Designing a Minibinder for a Spo0A C-terminal Domain Protein

The target is a bacterial protein containing the C-terminal domain of sporulation initiation factor Spo0A.

Target sequence: MRFLHACDKLGKKGRNNKEATMIIVKDRKNIELEWQVTEILHEFGVPAHLKGYGYIREAIMMLVEDMEIAHSITKVLYYDIAKKHGTTVSKVERSIRNAVEVSWARGNIEAFEKYFGYSIAGGRRKPCNSEYMVQIADRIRLNSMAC

Starting binder sequence: EESEAELEELFASDDQDDQIDAYISRKDEIQREYRRSGGRDPRAARRARRRLRRLKDAALRALGLA

Co-folded model of the target and the binder:
Amino acid sequence: MRFLHACDKLGKKGRNNKEATMIIVKDRKNIELEWQVTEILHEFGVPAHLKGYGYIREAIMMLVEDMEIAHSITKVLYYDIAKKHGTTVSKVERSIRNAVEVSWARGNIEAFEKYFGYSIAGGRRKPCNSEYMVQIADRIRLNSMAC
Amino acid sequence: EESEAELEELFASDDQDDQIDAYISRKDEIQREYRRSGGRDPRAARRARRRLRRLKDAALRALGLA
């Protein structure tokens, strides 16, 4: 809404419509991504009232936008989330780890096999934080490319 | 084996991350105890599964998920 209002204030035909369209498309893509991630977290049984729920959703969205972050989870991903939320990297890691643990304990086997492959799901071993988040982000990126 | 009162006390904290840490720690203890048994005794396996199920159910209740 705010971006659309700012574009309308510029008042130029054509260019302003194209810029407004690009802003609307970007906002829709972010909203769609957040919906996709939220649905997957729901499938995985991540409780929405845990601190780690919000952190995981943000982390997955960041990884979808830039998978190179996967090489620097602690130094980039957790740091940025901790800074945004006024907390520490270790508390972010802890809350994400705990949310992953609860998700695995509640276990939707079909969802885990869909995203982690048969060998991991067949072993029933809990993934580490990076495996959990990167696998989900990678699947979202692949689905986007199939269009 | 753990009483229901002991399980409730284990998860008494108001901090959900503390509750989940307690779950993880106790789960690891139970699994270590079973692995020390060598995994050959079917009764030890059933006892470990029952303890893990009761622990999980208590943790989920404390988190408001059961």

Every structure and binding effect described here is inferred by computation rather than measured.

1. Q: Binder Ile20, in helix 2, rests against target Leu50, Asn98, Glu101 and Val102. What does p.Ile20His do? A: The mutant ranks lower than the starting design, which remains the incumbent. It cannot be placed reliably on the target. A polar ring is probably a poor substitute for an aliphatic side chain beside the target's leucine and valine.

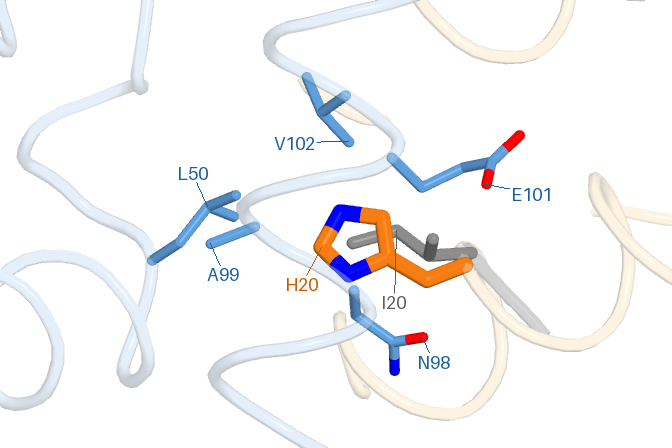
Binder p.Ile20His is overlaid on the earlier pose near target Leu50, Asn98, Glu101 and Val102, with the old side chain gray, the new one orange and target residues blue. Dashes in these pictures mark polar contacts in a single prediction; the description keeps to bonds found in a majority of the models.

2. Q: Binder Leu63, in helix 3, has a backbone hydrogen bond with target His49. How does p.Leu63Arg fare? A: It ranks worse, and its position on the target is uncertain. Although a backbone bond needs no particular side chain, a long, charged one may sit badly near target Leu50 and Val102.

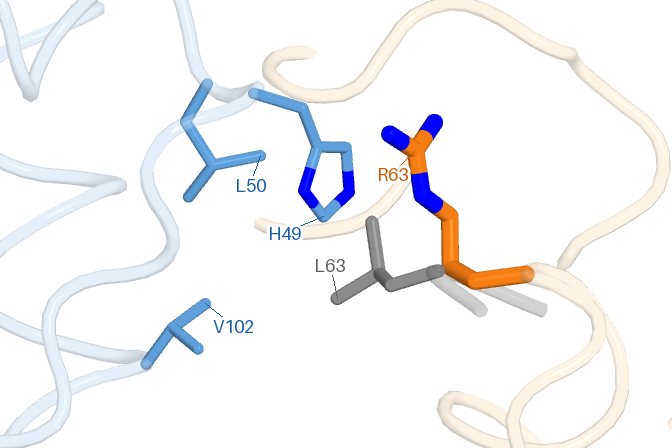
Binder p.Leu63Arg is overlaid on the earlier pose beside target His49, Leu50 and Val102.

3. Q: Binder Ala12 lies in a loop without lasting target contact, while Lys56 in helix 3 leans on target Ala105. What follows from p.Ala12Glu/p.Lys56Leu? A: The pair is a predicted loss, with no dependable binding mode. Leucine might seem a natural neighbour for alanine, but the added loop charge arrives with it, so their effects cannot be separated.

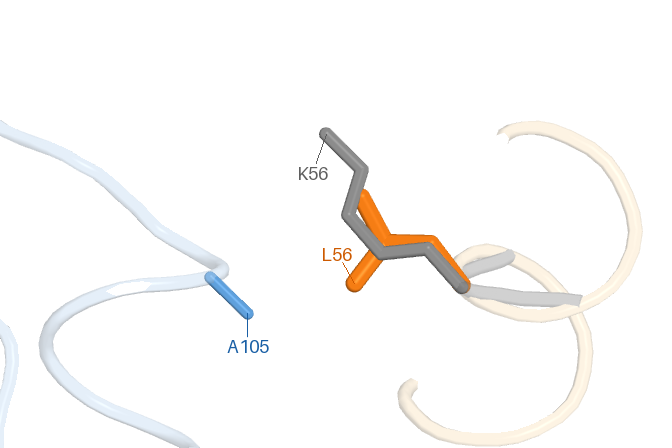
Binder p.Lys56Leu is shown on the earlier pose next to target Ala105.

4. Q: Binder Tyr23, in helix 2, lies against target Glu101. Where does p.Tyr23Ile rank? A: Below the incumbent, and the model settles on no clear arrangement. The broad aromatic ring may cover the glutamate side chain in a way that the shorter, branched isoleucine cannot.

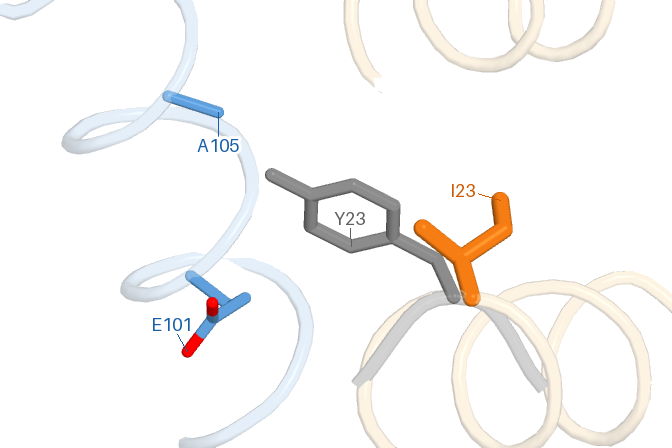
Binder p.Tyr23Ile is overlaid on the earlier pose near target Glu101 and Ala105.

5. Q: Binder Asp21, in helix 2, forms a salt bridge with target Arg94 and a hydrogen bond with Asn98, and binder Lys56 touches target Ala105. What comes of p.Asp21Ala/p.Lys56Leu? A: The ranking is about level, and the incumbent stays. The binder docks differently, however: Ala21 has no persistent partner, and Leu56 meets target Ile24, Asp27, Arg28 and Ile31. A similar rank in another pose does not show that the original interface can spare Asp21.

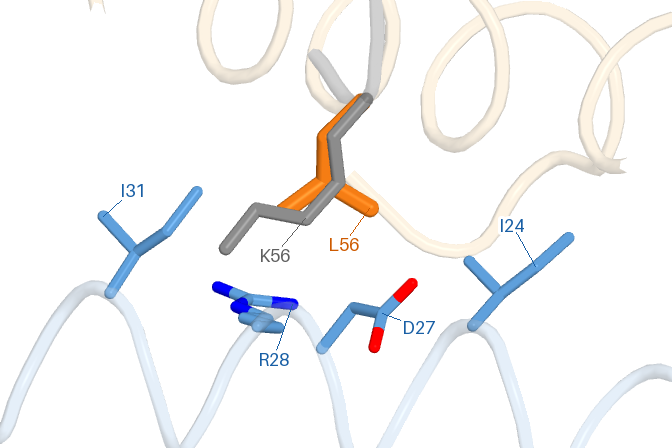
Binder p.Lys56Leu is shown with the old binder overlaid on the new pose, by target Ile24, Asp27, Arg28 and Ile31.

6. Q: Binder Ile20 sits among target Leu50, Asn98, Glu101 and Val102. What happens with p.Ile20Arg? A: Computed binding goes down, and no trustworthy pose emerges. Arginine could in principle pair with target Glu101, but, like histidine, it is probably too bulky and polar for this partly hydrophobic spot.

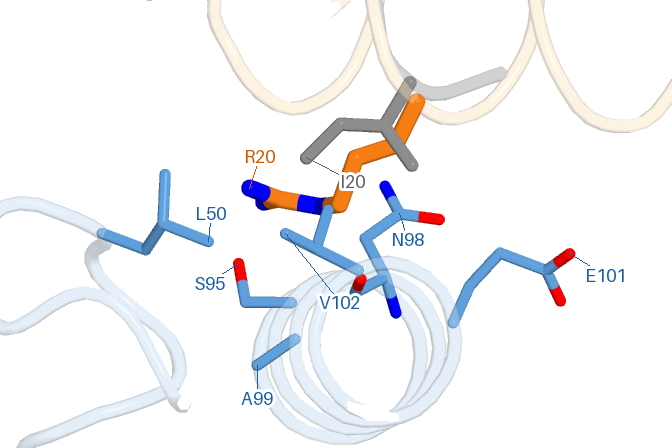
Binder p.Ile20Arg is overlaid on the earlier pose among target Leu50, Asn98, Glu101 and Val102.

7. Q: Neither binder Glu1, at the N-terminus, nor Ser25, in helix 2, keeps any regular contact with the target. What is the effect of p.Glu1Asp/p.Ser25Ala? A: The mutant ranks far higher and becomes the incumbent. The new residues also stay off the target, so their contacts do not explain the gain. Alanine favors helices more than serine does and might steady helix 2, but neither replacement is tested alone.

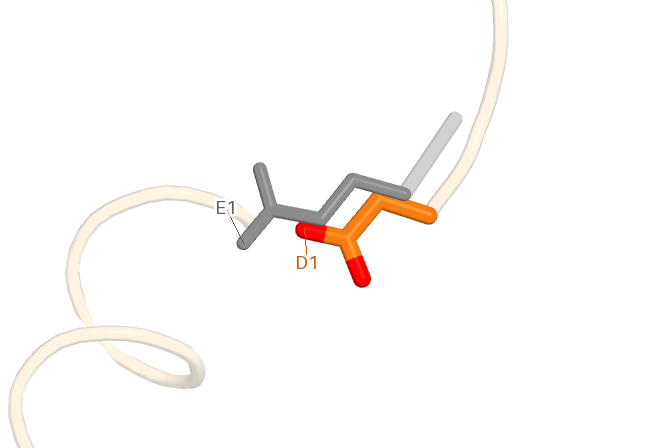
Binder p.Glu1Asp is shown, with no target residue near enough to draw.

8. Q: In the new incumbent, binder Asp21 forms salt bridges with target Arg94 and Arg97 and hydrogen-bonds to Asn98, while binder Leu63 has its backbone bond with target His49. How does p.Asp21Asn/p.Leu63Val compare? A: It ranks far worse and has no reliable placement. Asparagine lacks the charge that complements the arginines, and valine is shorter and less suited to a helix than leucine. Either replacement, or both, could be responsible.

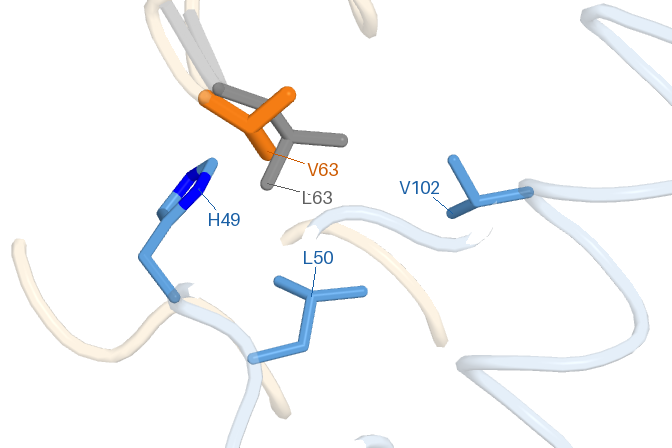
Binder p.Leu63Val is overlaid on the earlier pose beside target His49, Leu50 and Val102.

9. Q: Binder Leu65, in the loop after helix 3, nestles against target Pro47, His49 and Arg106. What does p.Leu65Met bring? A: A large predicted loss. Met65 keeps Pro47 and Arg106 and reaches Val102 of the target, but lets go of His49. Elsewhere, binder Asp17 gains a backbone hydrogen bond with target Arg94. Since both side chains are hydrophobic, the fit of leucine's branched shape against His49 may be what matters.

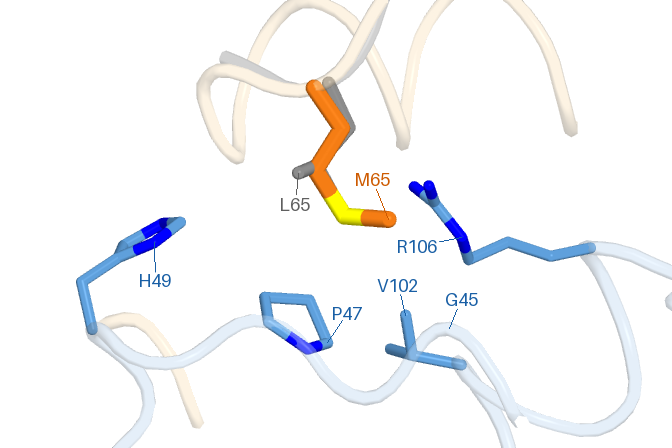
Binder p.Leu65Met is shown with target Pro47, His49, Val102 and Arg106.

10. Q: Binder Gln16, in helix 2, lies against target Leu50. How does p.Gln16Arg turn out? A: The mutant is predicted to bind much more weakly, and where it would sit is unclear. A positive charge may be unwelcome beside that leucine, on a target face already carrying Lys51 and several arginines.

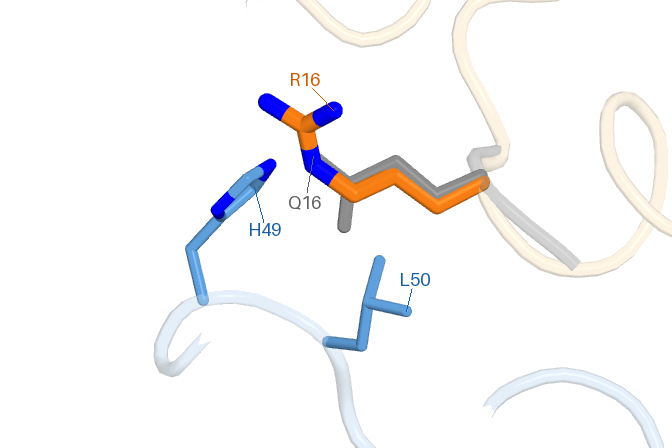
Binder p.Gln16Arg is overlaid on the earlier pose near target His49 and Leu50.

11. Q: Binder Leu65 contacts target Pro47, His49 and Arg106. What is the result of p.Leu65Glu? A: Computed binding falls steeply, and the model finds no convincing complex. Glutamate might have paired with target Arg106, but it gives up the nonpolar surface that meets the proline and histidine rings. Taken with the methionine result, this suggests that the site needs both hydrophobicity and a particular shape.

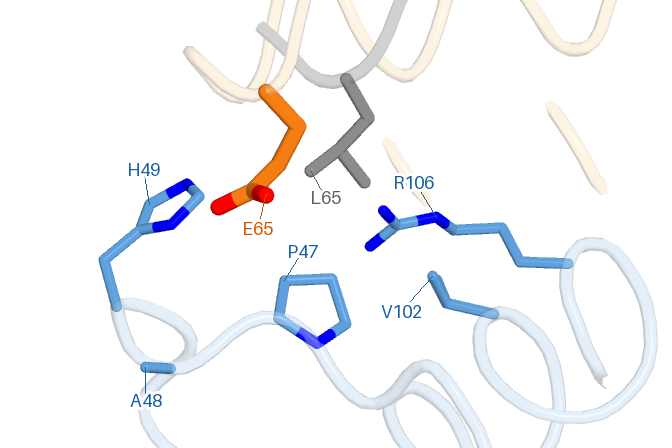
Binder p.Leu65Glu is shown near target Pro47, His49, Val102 and Arg106.

12. Q: Binder Gln16 touches target Leu50, and binder Lys56 touches target Ala105. What about p.Gln16Arg/p.Lys56Phe? A: This mutant ranks lower and adopts another pose, in which Arg16 hydrogen-bonds to target Asn17 and Phe56 rests on target Arg28. Its drop is smaller than with p.Gln16Arg alone, but these contacts lie on a different surface, so phenylalanine cannot be said to repair the original interface.

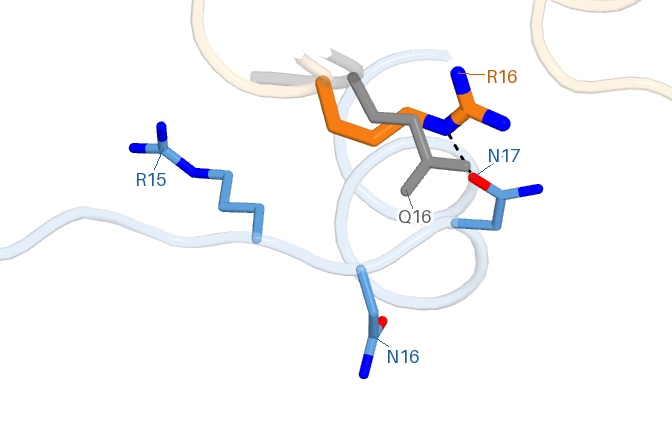
Binder p.Gln16Arg is shown with the old binder overlaid on the new pose, by target Arg15, Asn16 and Asn17.

13. Q: Binder Ile20 still meets target Leu50, Asn98, Glu101 and Val102. How does p.Ile20Val do? A: It ranks better and takes over as the incumbent. Val20 retains target Asn98, Glu101 and Val102 but no longer reaches Leu50. Valine keeps isoleucine's branched, nonpolar character with one carbon fewer, which may let helix 2 settle more comfortably. A snug site would also fit the losses with histidine and arginine.

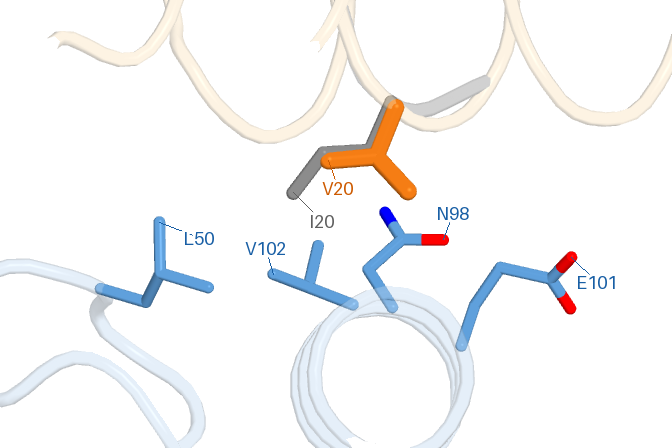
Binder p.Ile20Val is shown among target Leu50, Asn98, Glu101 and Val102.

14. Q: Binder Ala59, in helix 3, has no sustained contact with the target. What changes with p.Ala59Met? A: The mutant is predicted to bind more tightly, and it is carried forward as the incumbent. Met59 reaches target Val102, and binder Leu63 now touches that valine too. The long, flexible side chain probably fills space that alanine leaves open, extending the hydrophobic contact between the proteins.

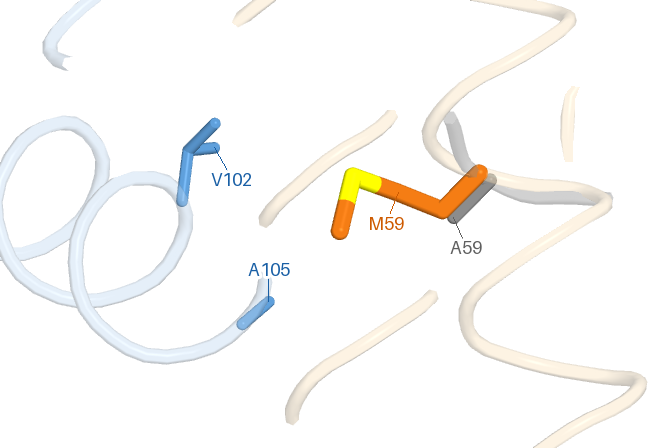
Binder p.Ala59Met is shown beside target Val102 and Ala105.

15. Q: Binder Asp17, in helix 2, presses against target Arg94 and Ser95, hydrogen-bonds to Ser95 and Asn98, and also has a backbone bond with Asn98. Where does p.Asp17Ser land? A: Far below the incumbent. Ser17 keeps only the backbone bond, and binder Asp21 loses its own hydrogen bond to target Asn98. Serine seems too short to replace the carboxylate, which apparently supports a polar network extending beyond its own contacts.

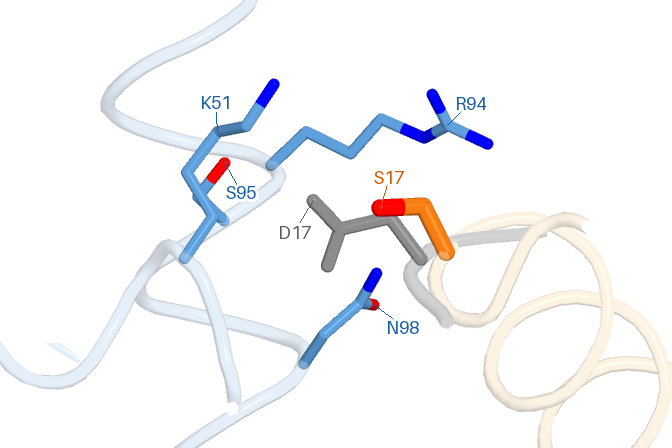
Binder p.Asp17Ser is shown with target Lys51, Arg94, Ser95 and Asn98.

16. Q: Binder Tyr23 lies along target Glu101. What does p.Tyr23Asn yield? A: A predicted loss. Asn23 hydrogen-bonds to that glutamate, but binder Asp17 no longer rests against target Arg94, and binder Met59 parts from target Val102. As with isoleucine, the smaller side chain probably lacks the broad support of the ring, and the new hydrogen bond does not compensate.

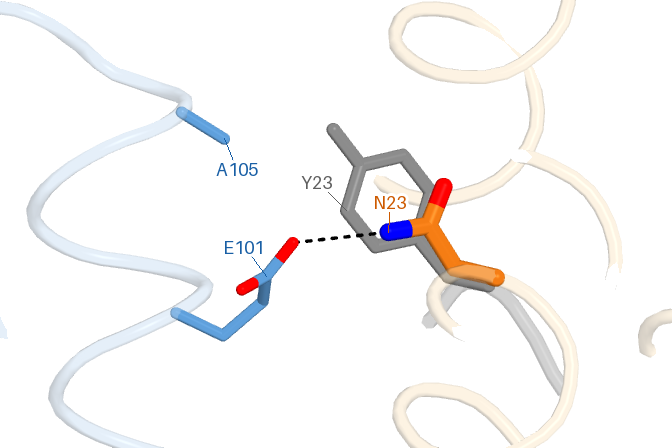
Binder p.Tyr23Asn is shown near target Glu101 and Ala105.

17. Q: Binder Val20 touches target Asn98, Glu101 and Val102, and binder Leu60, in helix 3, leans on target Arg106. How does p.Val20Asn/p.Leu60Val compare? A: It ranks far worse, and the pose shifts. Asn20 leaves target Glu101 and Val102, lying against Asn98 and hydrogen-bonding to it and Ser95, while Val60 contacts target Val102, Ala105 and Arg106. Binder Gln16 gains contact with target Lys51 and hydrogen bonds to the backbone of His49 and Lys51. Binder Asp17, however, loses its hold on target Arg94 and Ser95. The new bonds may come at the expense of a better-fitting network, though neither replacement can be blamed alone.

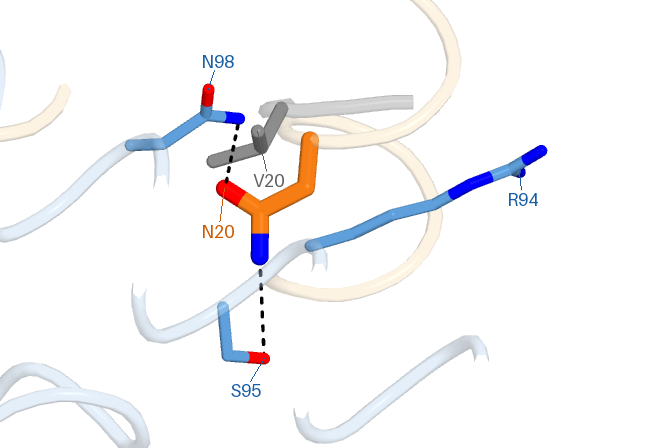
Binder p.Val20Asn is shown with the old binder overlaid on the new pose, by target Arg94, Ser95 and Asn98.

The best design overall is mutant 14, which carries p.Glu1Asp/p.Ile20Val/p.Ser25Ala/p.Ala59Met. It ranks far higher than the starting design, and its interface is predicted with confidence.

Final binder sequence: DESEAELEELFASDDQDDQVDAYIARKDEIQREYRRSGGRDPRAARRARRRLRRLKDAMLRALGLA

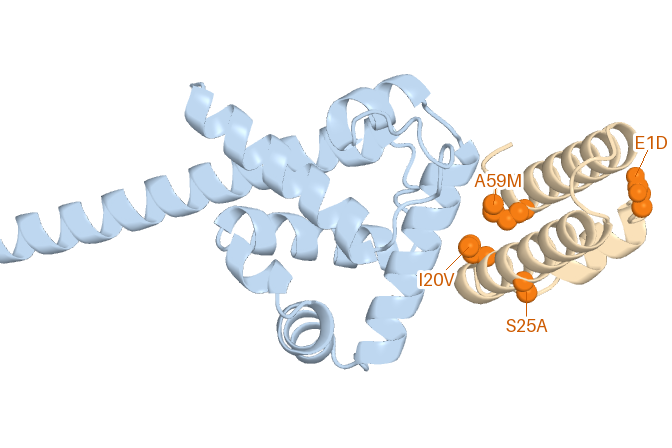
The whole final complex shows the target in pale blue and the binder in pale orange, with side chains that differ from the start as orange spheres.

The predictions favor a binder that meets the target's polar patch with acidic side chains on helix 2. Binder Asp17 hydrogen-bonds to target Ser95 and Asn98, and shortening it to serine is costly. Binder Asp18 and Asp21 pair with target Arg94, with Asp21 also reaching Arg97 and Asn98, although neither is changed alone. Target Glu101 is met by the ring of binder Tyr23, which outranks isoleucine and asparagine, along with the untested Ile24 and Lys27.

Around target Val102, the predictions favor nonpolar side chains of the appropriate size: a compact valine at binder position 20, a longer methionine at 59 and leucine at 63. Binder Leu65 is preferred to methionine or glutamate against target Pro47, His49 and Arg106. Binder Gln16, Lys56 and Leu60 complete the interface, though the evidence for the last two comes only from paired replacements. Asp1 and Ala25 are worth keeping together, despite lying off the interface.

The predictions argue against arginine at binder positions 16, 20 and 63, histidine at 20, and new hydrogen bonds bought by disturbing the contacts of Asp17 or the packing on target Val102.